# Antibody Fv substitutions against a bacterial anti-sigma factor antagonist

The target was a bacterial anti-sigma factor antagonist, possibly a single domain of the protein. Its site was a largely helical surface bordered by loops. All structures and effects on binding came from computational prediction, and none was measured.

Target sequence: MAVFQYSSTKHGGVTVIHIGGSLDAETSPKFDSKIKGEIDKGARKIVCNMAHLDYIASAGLGVLIAANDILSKQGGEIRLSAMNEKIKKIFKLLGFIRLFKLFESDQKAIDSFKGL

Starting Fv: VH: QVQLTESGPGLVAPSQSLSITCTVSGFSHRFPFVHWVRQPPGKGLEWLVVILTKDFGLYNSALKSRLSISKDNSKSQVFLKMNSLQTDDTAMYYCARIYFGLYWGQGTTLTVSS VL: DIELTQSPATLSVTPGDSVSLSCRASQSVRKELHWYQQKSHESPRLLIKYTYRLESGIPSRFSGSGSGTDFTLSINSVETEDFGMYFCQQPIFIMHTFGGGTKLEIK

Predicted starting complex, target first:
């Protein structure tokens, strides 16, 4: 069974989620369900910490893209934090680096929402 | 159930432009990864492009200068445009949705001939 | 970009033969590899997803194996309706998703 970890916390008006392990076709449905649950509960400004993510394939990227599309209609956005060099290389290879704003830390990503 | 249907002009002269439409029917709510793939007569499949969001797609680099993709969410349609058609662009053109499900249209034939 | 290389390009067999079709990826796709069948004048039909999971309605004579970069589609006792094109496909990298195909034809 593929391993995927998810946790979330609130920081003011920002929901901070931490994802870890692998996001592929087998694990991405769990990610989709979890992040959809956050949006259904009213999350609009989301920081997705990727420090412990070992692998991401198109299914996992699709979850992020789909969630961000939903959020944009509600005045929200997903911003990414703590992307390691391996995952950053995958995003660049797939041409996805331009779809999300990247930050070195959760705090910097959280702070980026305060000007809005 | 998700279904995809292609429609296009059938016959086009060289140097003209192609515009073909993929209509997605059934319930689609999150994010349909819609791909265009073509198959020249007697040959294999060639991937052309995928639309990720209404404003962003990824293109086959060999064809990127001639391709554009867009979608109209209100009509559940994805549009492929290809400029400067040549006879070797003659092919069956398929749209496909490759995400949690794997769905293919029936294809539409494009012939590029004088 | 990732490349999927299928071999052989053509396989000529008699009904009742058992065959294996190869798909090799230039980079690891783990177990995320799908197999399609395409008969003349039809769109591709999904046979096997995630290396070995048989799609609903597909006969059990079809099976898949492999991981990483080397994958095999096996057909046990080929039937006349099995002749056609076979493609492998990887969903991981989104772009350039299909192999060139193997033609299975009657000897």
């Amino acid at each position: 069974m593929a391993v995927f970890q998810y946790s979330s916390t609130k920081h003011g008006g920002v929901t901070v989620i931490h994802i870890g392990g692998s996001l592929d076709a087998e694990t991405s449905p769990k990610f989709d369900s979890k992040i959809k649950g956050e949006i259904d509960k009213g999350a609009r400004k989301i920081v997705c910490n990727m420090a412990h993510l070992d692998y991401i394939a198109s299914a996992g990227l699709g979850v992020l893209i789909a969630a961000n599309d939903i959020l944009s209609k509600q005045g929200g956005e997903i911003r990414l934090s703590a992307m390691n060099e391996k995952i950053k290389k995958i995003f660049k290879l797939l041409g996805f680096i331009r779809l999300f704003k990247l930050f070195e830390s959760d705090q910097k990503a959280i702070d980026s929402f305060k000007g809005l | 159930q998700v279904q995809l249907t292609e429609s296009g002009p059938g016959l086009v002269a060289p140097s003209q432009s192609l515009s073909i439409t993929c209509t997605v029917s059934g319930f689609s709510h999150r994010f349909p990864f819609v791909h265009w793939v073509r198959q020249p007569p007697g040959k294999g499949l060639e991937w052309l492009v995928v639309i990720l969001t209404k404003d962003f797609g990824l293109y086959n680099s060999a064809l990127k200068s001639r391709l554009s993709i867009s979608k109209d969410n209100s009509k559940s349609q994805v549009f492929l445009k290809m400029n400067s058609l040549q006879t070797d662009d003659t092919a069956m053109y398929y749209c496909a949705r490759i995400y949690f499900g794997l769905y293919w249209g029936q294809g539409t034939t494009l012939t590029v001939s004088s | 970009d990732i490349e999927l290389t299928q071999s052989p390009a053509t396989l000529s067999v008699t009904p009742g033969d058992s065959v294996s079709l190869s798909c090799r990826a230039s980079q690891s796709v783990r177990k995320e590899l799908h197999w399609y069948q395409q008969k003349s004048h039809e769109s591709p039909r999904l046979l096997i997803k995630y290396t070995y999971r048989l799609e609903s309605g597909i006969p059990s004579r079809f099976s898949g194996s492999g991981s990483g970069t080397d994958f095999t589609l096996s057909i046990n006792s080929v039937e006349t309706e099995d002749f056609g094109m076979y493609f492998c496909q990887q969903p991981i990298f989104i772009m350039h998703t299909f192999g060139g195909g193997t033609k299975l034809e009657i000897k």

Binder residues carry the prefix H: (heavy chain) or L: (light chain), and unprefixed residues belong to the target. Numbering is sequential along each chain. Each variant was built on, and compared with, the incumbent, the best design up to that point.

## Heavy-chain loops and the helical face

The first variant combined H:Phe31→Ile, H:Thr53→Ile and L:Ile92→Lys. H:Phe31 had packed against Ile65 and Ala66, while H:Thr53 grazed Ile65 and L:Ile92 grazed Tyr55 and Ser58. The substitutions rendered the binder less sticky toward the target in the model. H:Ile53 reached Gly95 and Arg98, but H:Ile31 and L:Lys92 made no stable contact, and L:Ile94 left Ser58. The lost packing may have outweighed the gain.

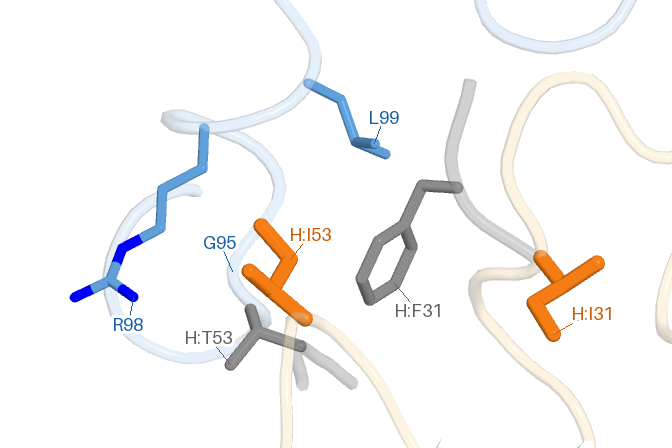
H:Thr53→Ile and H:Phe31→Ile near Gly95, Arg98 and Leu99, with the old binder laid onto the new pose (old side chains gray, new orange, target blue). Only one of the repeated predictions is pictured each time, with dashes for its possible hydrogen bonds; some don't hold up in repeat predictions, and the text doesn't count them.

H:Phe33→Arg and H:Tyr99→Lys replaced two rings that rested on Gly62. Our calculations indicated that the pair strongly disfavored complex formation. No reliable pose emerged. Glycine leaves a flat patch on a helix, which probably suited rings better than flexible, charged side chains.

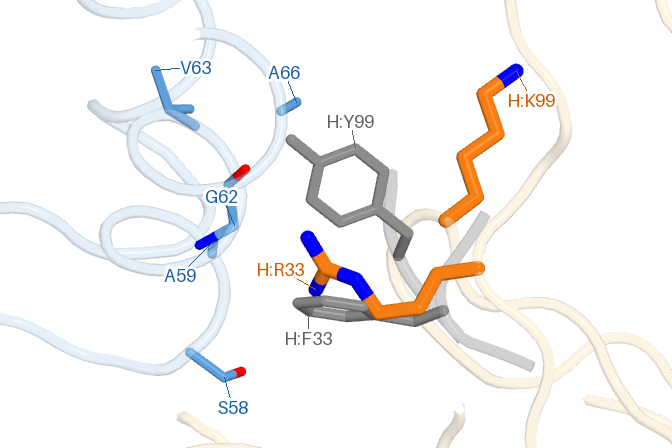
H:Phe33→Arg and H:Tyr99→Lys laid onto the earlier pose, near Gly62, Val63 and Ala66.

## Light-chain loops and their neighbors

L:Arg30→Tyr, L:Glu32→Tyr and L:Pro91→Tyr were introduced together. L:Arg30 had lain against Tyr55, L:Glu32 had brushed Asp24 and Ala57, and L:Pro91 had made a backbone hydrogen bond to Ser58. Set against the incumbent, the variant was far inferior in predicted binding. The model could not place it with confidence, perhaps because the added rings crowded the target's loops.

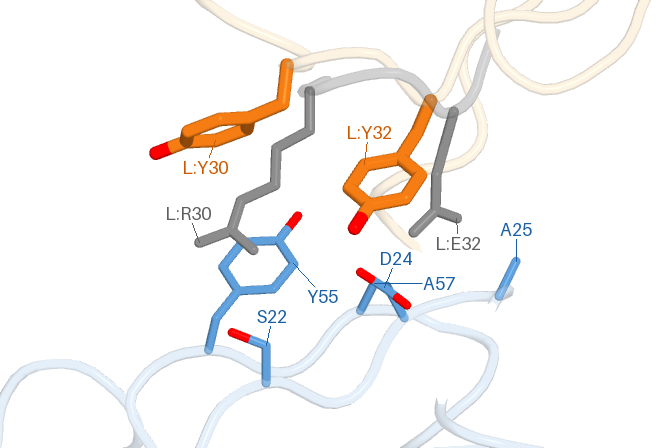
L:Glu32→Tyr and L:Arg30→Tyr laid onto the earlier pose, near Asp24, Tyr55 and Ala57.

L:Tyr50→Arg and L:Phe93→Ile altered residues that contacted Ala25 and Leu94, respectively. With both made, binding was likely to be poorer. L:Arg50 kept Ala25 and added a salt bridge to Glu26, but L:Ile93 only skimmed Ser58, and H:Phe31 lost Ala66. The salt bridge apparently did not repay the lost hydrophobic contact.

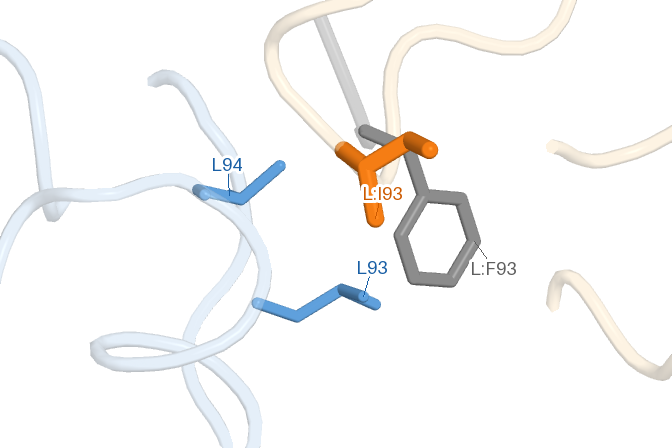
L:Phe93→Ile near Leu93 and Leu94.

H:Leu58→Gly and L:Phe93→Pro removed side chains that packed against Phe96 and Leu94, respectively. The modelled binder became less sticky. L:Pro93 still met Leu94, but H:Gly58 had no lasting contact and the pose shifted. H:Phe33 moved from Gly62 to Phe96 and L:Ile94 reached Leu94, while H:Phe31 lost Ala66 and H:Phe56 lost Leu99. The smaller residues probably supported the original fit less well.

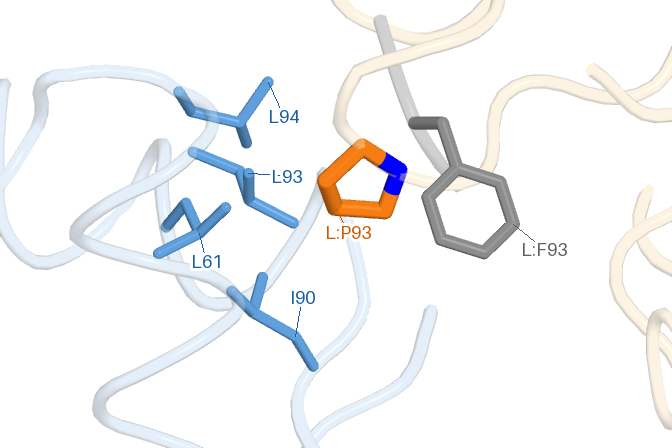
L:Phe93→Pro near Leu61, Ile90 and Leu94.

L:Pro91→Asp changed only the CDR-L3 residue whose backbone bonded to Ser58. Our calculations indicated that it favored complex formation, and the variant became the incumbent. The bond persisted, and L:Ile92 and L:Ile94 gained their own backbone hydrogen bonds to Ser58, although H:Leu58 left Phe96. A short polar residue in place of the rigid proline may have let the loop settle around the serine.

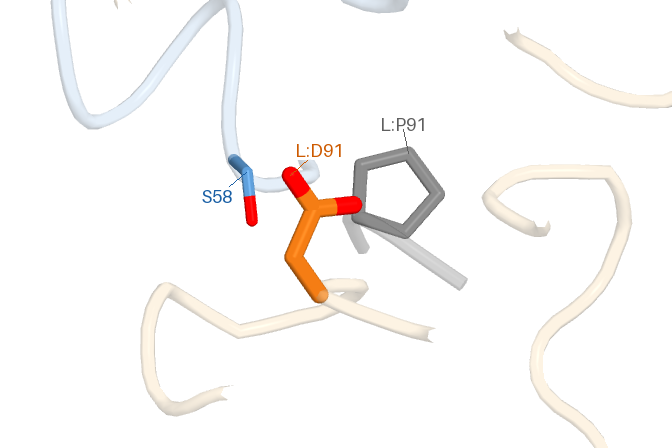
L:Pro91→Asp beside Ser58.

## CDR-H2, CDR-H3 and the surrounding contacts

The next variant carried H:Leu52→Ala, H:Phe56→Ile and L:Arg30→Ala. H:Leu52 had touched Ile65 and Phe96, H:Phe56 had covered Gly95, Phe96, Arg98 and Leu99, and L:Arg30 had met Tyr55. Against the incumbent, its computed binding was far inferior. The smaller residues gave up Ile65, Arg98 and Tyr55, respectively, and L:Ile92 lost its bond to Ser58. New packing by H:Pro32, H:Phe33 and L:Ile92 seemingly could not make up for these losses.

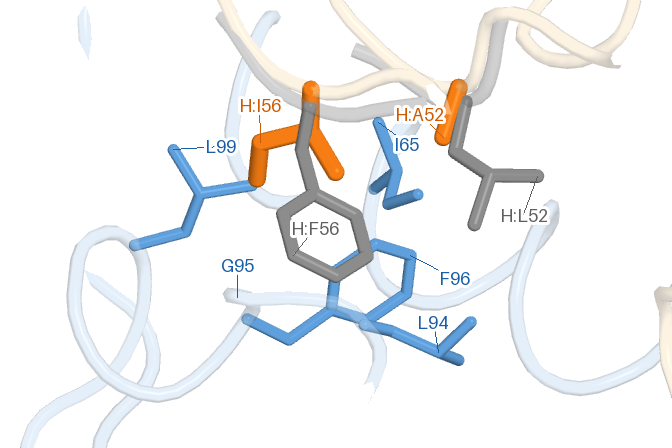
H:Phe56→Ile and H:Leu52→Ala near Ile65, Phe96 and Leu99, with the old binder laid onto the new pose.

H:Phe33→Leu was paired with H:Tyr99→Phe. In the incumbent, H:Phe33 lay on Gly62 and Ile65, and H:Tyr99 covered Gly62, Val63 and Ala66 while hydrogen bonding to Asp32. With the pair in place, binding was likely to be better, and both were carried forward. H:Phe99 kept the packing without the bond, whereas H:Leu33 only grazed its former partners. L:Met95 gained Leu94, and H:Phe56 and L:Ile94 lost Phe96. The hydroxyl appeared dispensable, but the contacts did not explain the gain.

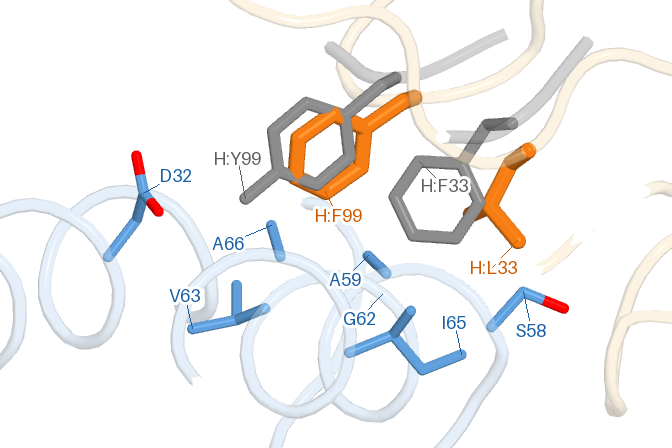
H:Tyr99→Phe and H:Phe33→Leu near Asp32, Gly62, Val63 and Ile65.

H:Phe99→Arg then replaced the ring over Gly62, Val63 and Ala66. It rendered the binder less sticky in the prediction. The arginine formed a salt bridge with Asp32 but abandoned that packing and approached the like-charged Lys36. H:Leu33 gained Ile65, and L:Met95 lost Leu94. Covering the nonpolar patch seemed to matter more than pairing with the nearby acid.

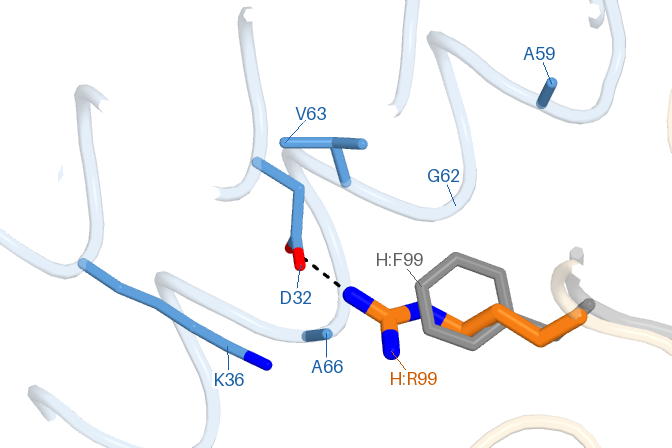
H:Phe99→Arg near Asp32, Lys36, Gly62 and Val63.

H:Leu58→Tyr enlarged a residue that now rested on Leu94. Our calculations indicated that it strongly disfavored complex formation. The tyrosine kept that contact and hydrogen bonded to the backbone of Leu94 and Gly95, and L:Ile94 regained Phe96. H:Phe99 lost Ala66, and H:Arg30 left Lys73. These contacts did not account for so large a decline, though the bulkier ring may have disturbed the fit.

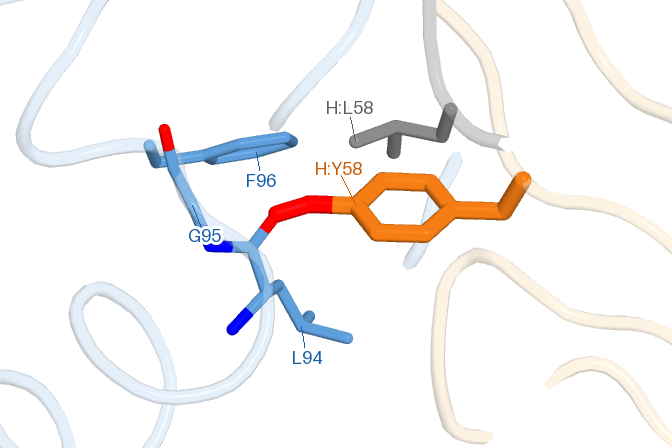
H:Leu58→Tyr near Leu94, Gly95 and Phe96.

## CDR-L3 and the adjoining loops

H:Phe99→Ala, L:Asp91→Arg and L:Ile94→Glu were tested together. H:Phe99 had covered Gly62, Val63 and Ala66, both light-chain residues had made backbone hydrogen bonds to Ser58, and L:Ile94 had packed against Ser58 and Leu61. Compared with the incumbent, predicted binding was far inferior. In a shifted pose, H:Ala99 met only Ala59, L:Arg91 lost its bond, and L:Glu94 stayed bonded to Ser58 but traded Leu61 for Leu94. H:Arg30 gained a salt bridge to Asp32, while L:Arg30 neared Lys86 and L:Glu32 neared Asp24. Lost packing and these like-charge pairings probably both contributed.

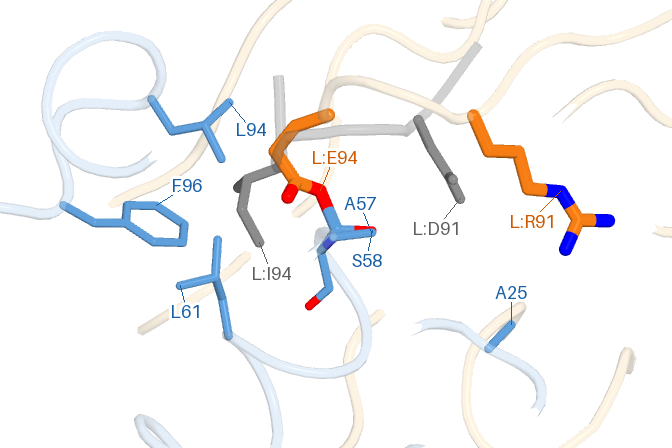
L:Ile94→Glu and L:Asp91→Arg near Ala57, Ser58, Leu61 and Leu94.

H:Leu33→Phe, a reversion, accompanied L:Arg30→His and L:Ile94→Phe. H:Leu33 had skimmed Gly62 and Ile65, L:Arg30 had touched Tyr55, and L:Ile94 had contacted Ser58 and Leu61. With these substitutions, binding was expected to be better, and the variant became the incumbent. H:Phe33 packed against Gly62 and Ile65, and L:His30 kept Tyr55. L:Phe94 lost the backbone bond to Ser58 but extended its packing to Ile65 and Phe96. H:Phe56 regained Phe96 and L:Phe93 reached Ala57, while L:Met95 loosened from Leu94. Fuller coverage of the hydrophobic surface was a plausible cause, although no substitution was isolated.

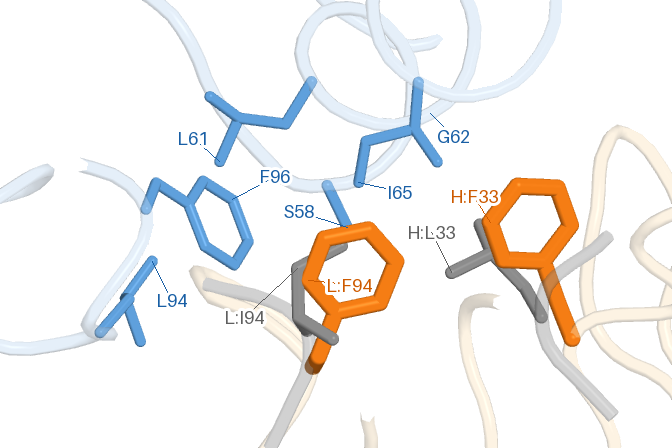
L:Ile94→Phe and H:Leu33→Phe near Leu61, Gly62, Ile65 and Phe96.

H:Pro32→Leu altered a CDR-H1 residue with no stable target contact. It left the modelled binder about as sticky as before and was not retained. Both H:Leu32 and H:Arg30 gained contact with Asp69, but a leucine presumably had little to gain against a carboxylate.

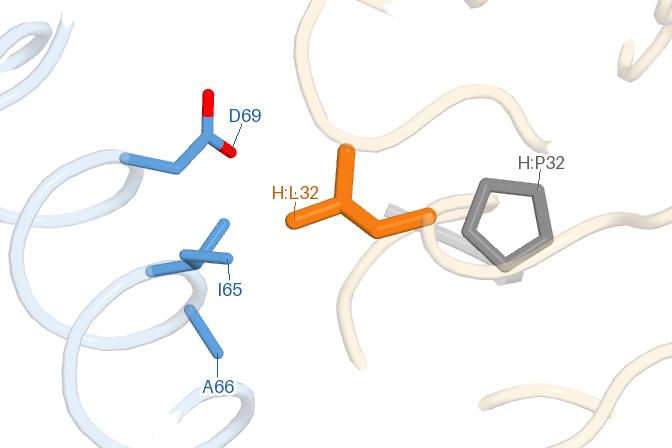
H:Pro32→Leu near Ile65, Ala66 and Asp69.

L:Asp91→Gln replaced a residue that by now bonded to Ser58 through both backbone and side chain. Our calculations indicated that it disfavored complex formation. Glutamine kept only the backbone bond. L:Ile92 lost its bond to Ser58 and L:Phe93 left Ala57, although H:Phe100 gained Ala59. The length or charge of aspartate therefore seemed important, beyond the mere removal of proline.

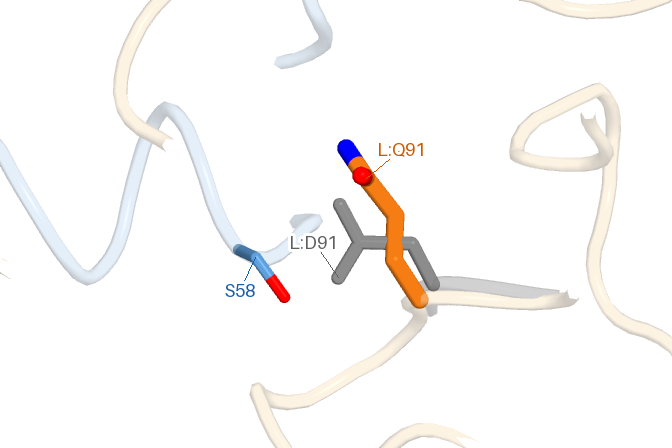
L:Asp91→Gln beside Ser58.

L:Met95→Leu changed a residue in marginal contact with Leu94. Set against the incumbent, its predicted binding was essentially indistinguishable, and methionine stayed. The leucine packed against Leu94, but may have added little where H:Leu58 and L:Phe93 already did so.

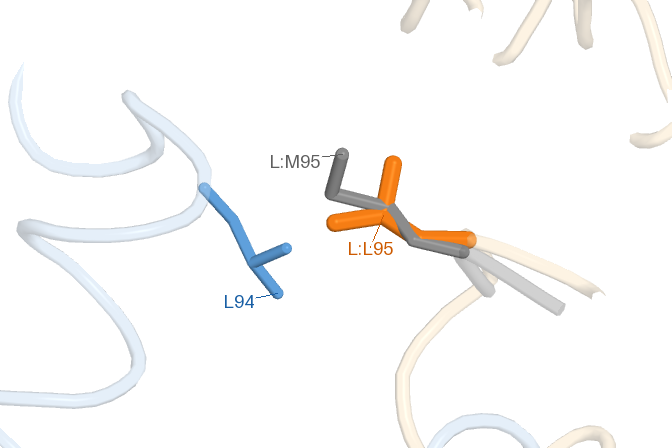
L:Met95→Leu beside Leu94.

## The resulting interface

The best design overall was the incumbent formed by H:Leu33→Phe, L:Arg30→His and L:Ile94→Phe. It differed from the start by H:Tyr99→Phe, L:Arg30→His, L:Pro91→Asp and L:Ile94→Phe. Its predicted binding was far better than that of the starting Fv, and its interface was modelled with confidence.

Final Fv: VH: QVQLTESGPGLVAPSQSLSITCTVSGFSHRFPFVHWVRQPPGKGLEWLVVILTKDFGLYNSALKSRLSISKDNSKSQVFLKMNSLQTDDTAMYYCARIFFGLYWGQGTTLTVSS VL: DIELTQSPATLSVTPGDSVSLSCRASQSVHKELHWYQQKSHESPRLLIKYTYRLESGIPSRFSGSGSGTDFTLSINSVETEDFGMYFCQQDIFFMHTFGGGTKLEIK

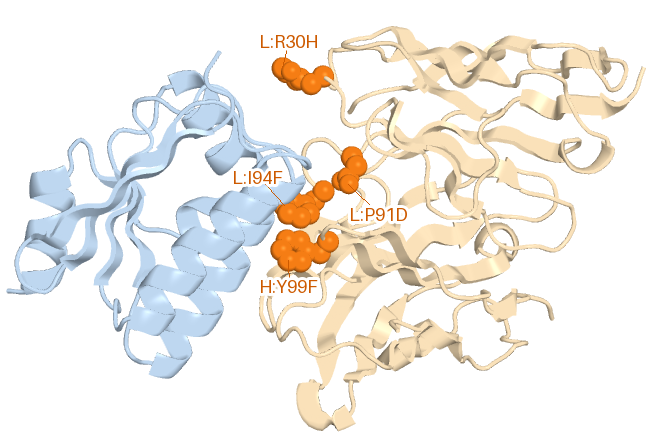
The final complex, with the target pale blue, the binder pale orange and side chains that differ from the start as orange spheres.

The predictions favored aromatic coverage of the target's nonpolar surface: H:Phe33 and H:Phe99 over Gly62 and its neighbors, L:Phe94 across Leu61, Ile65 and Phe96, and L:Phe93 against Ile90 and Leu94. In CDR-H2, they favored keeping H:Phe56 along Gly95, Phe96, Arg98 and Leu99, flanked by H:Leu52 and H:Leu58. H:Phe100, never varied, covered Ser28, Pro29 and Asp32. The main polar anchor was Ser58, best served by the short, acidic L:Asp91 and the backbone of L:Ile92.

The predictions disfavored charge over the Gly62 patch, tyrosine in place of H:Leu58, and longer side chains in place of L:Asp91. Variants that shrank several packing residues at once, or traded packing for a salt bridge, also fared worse.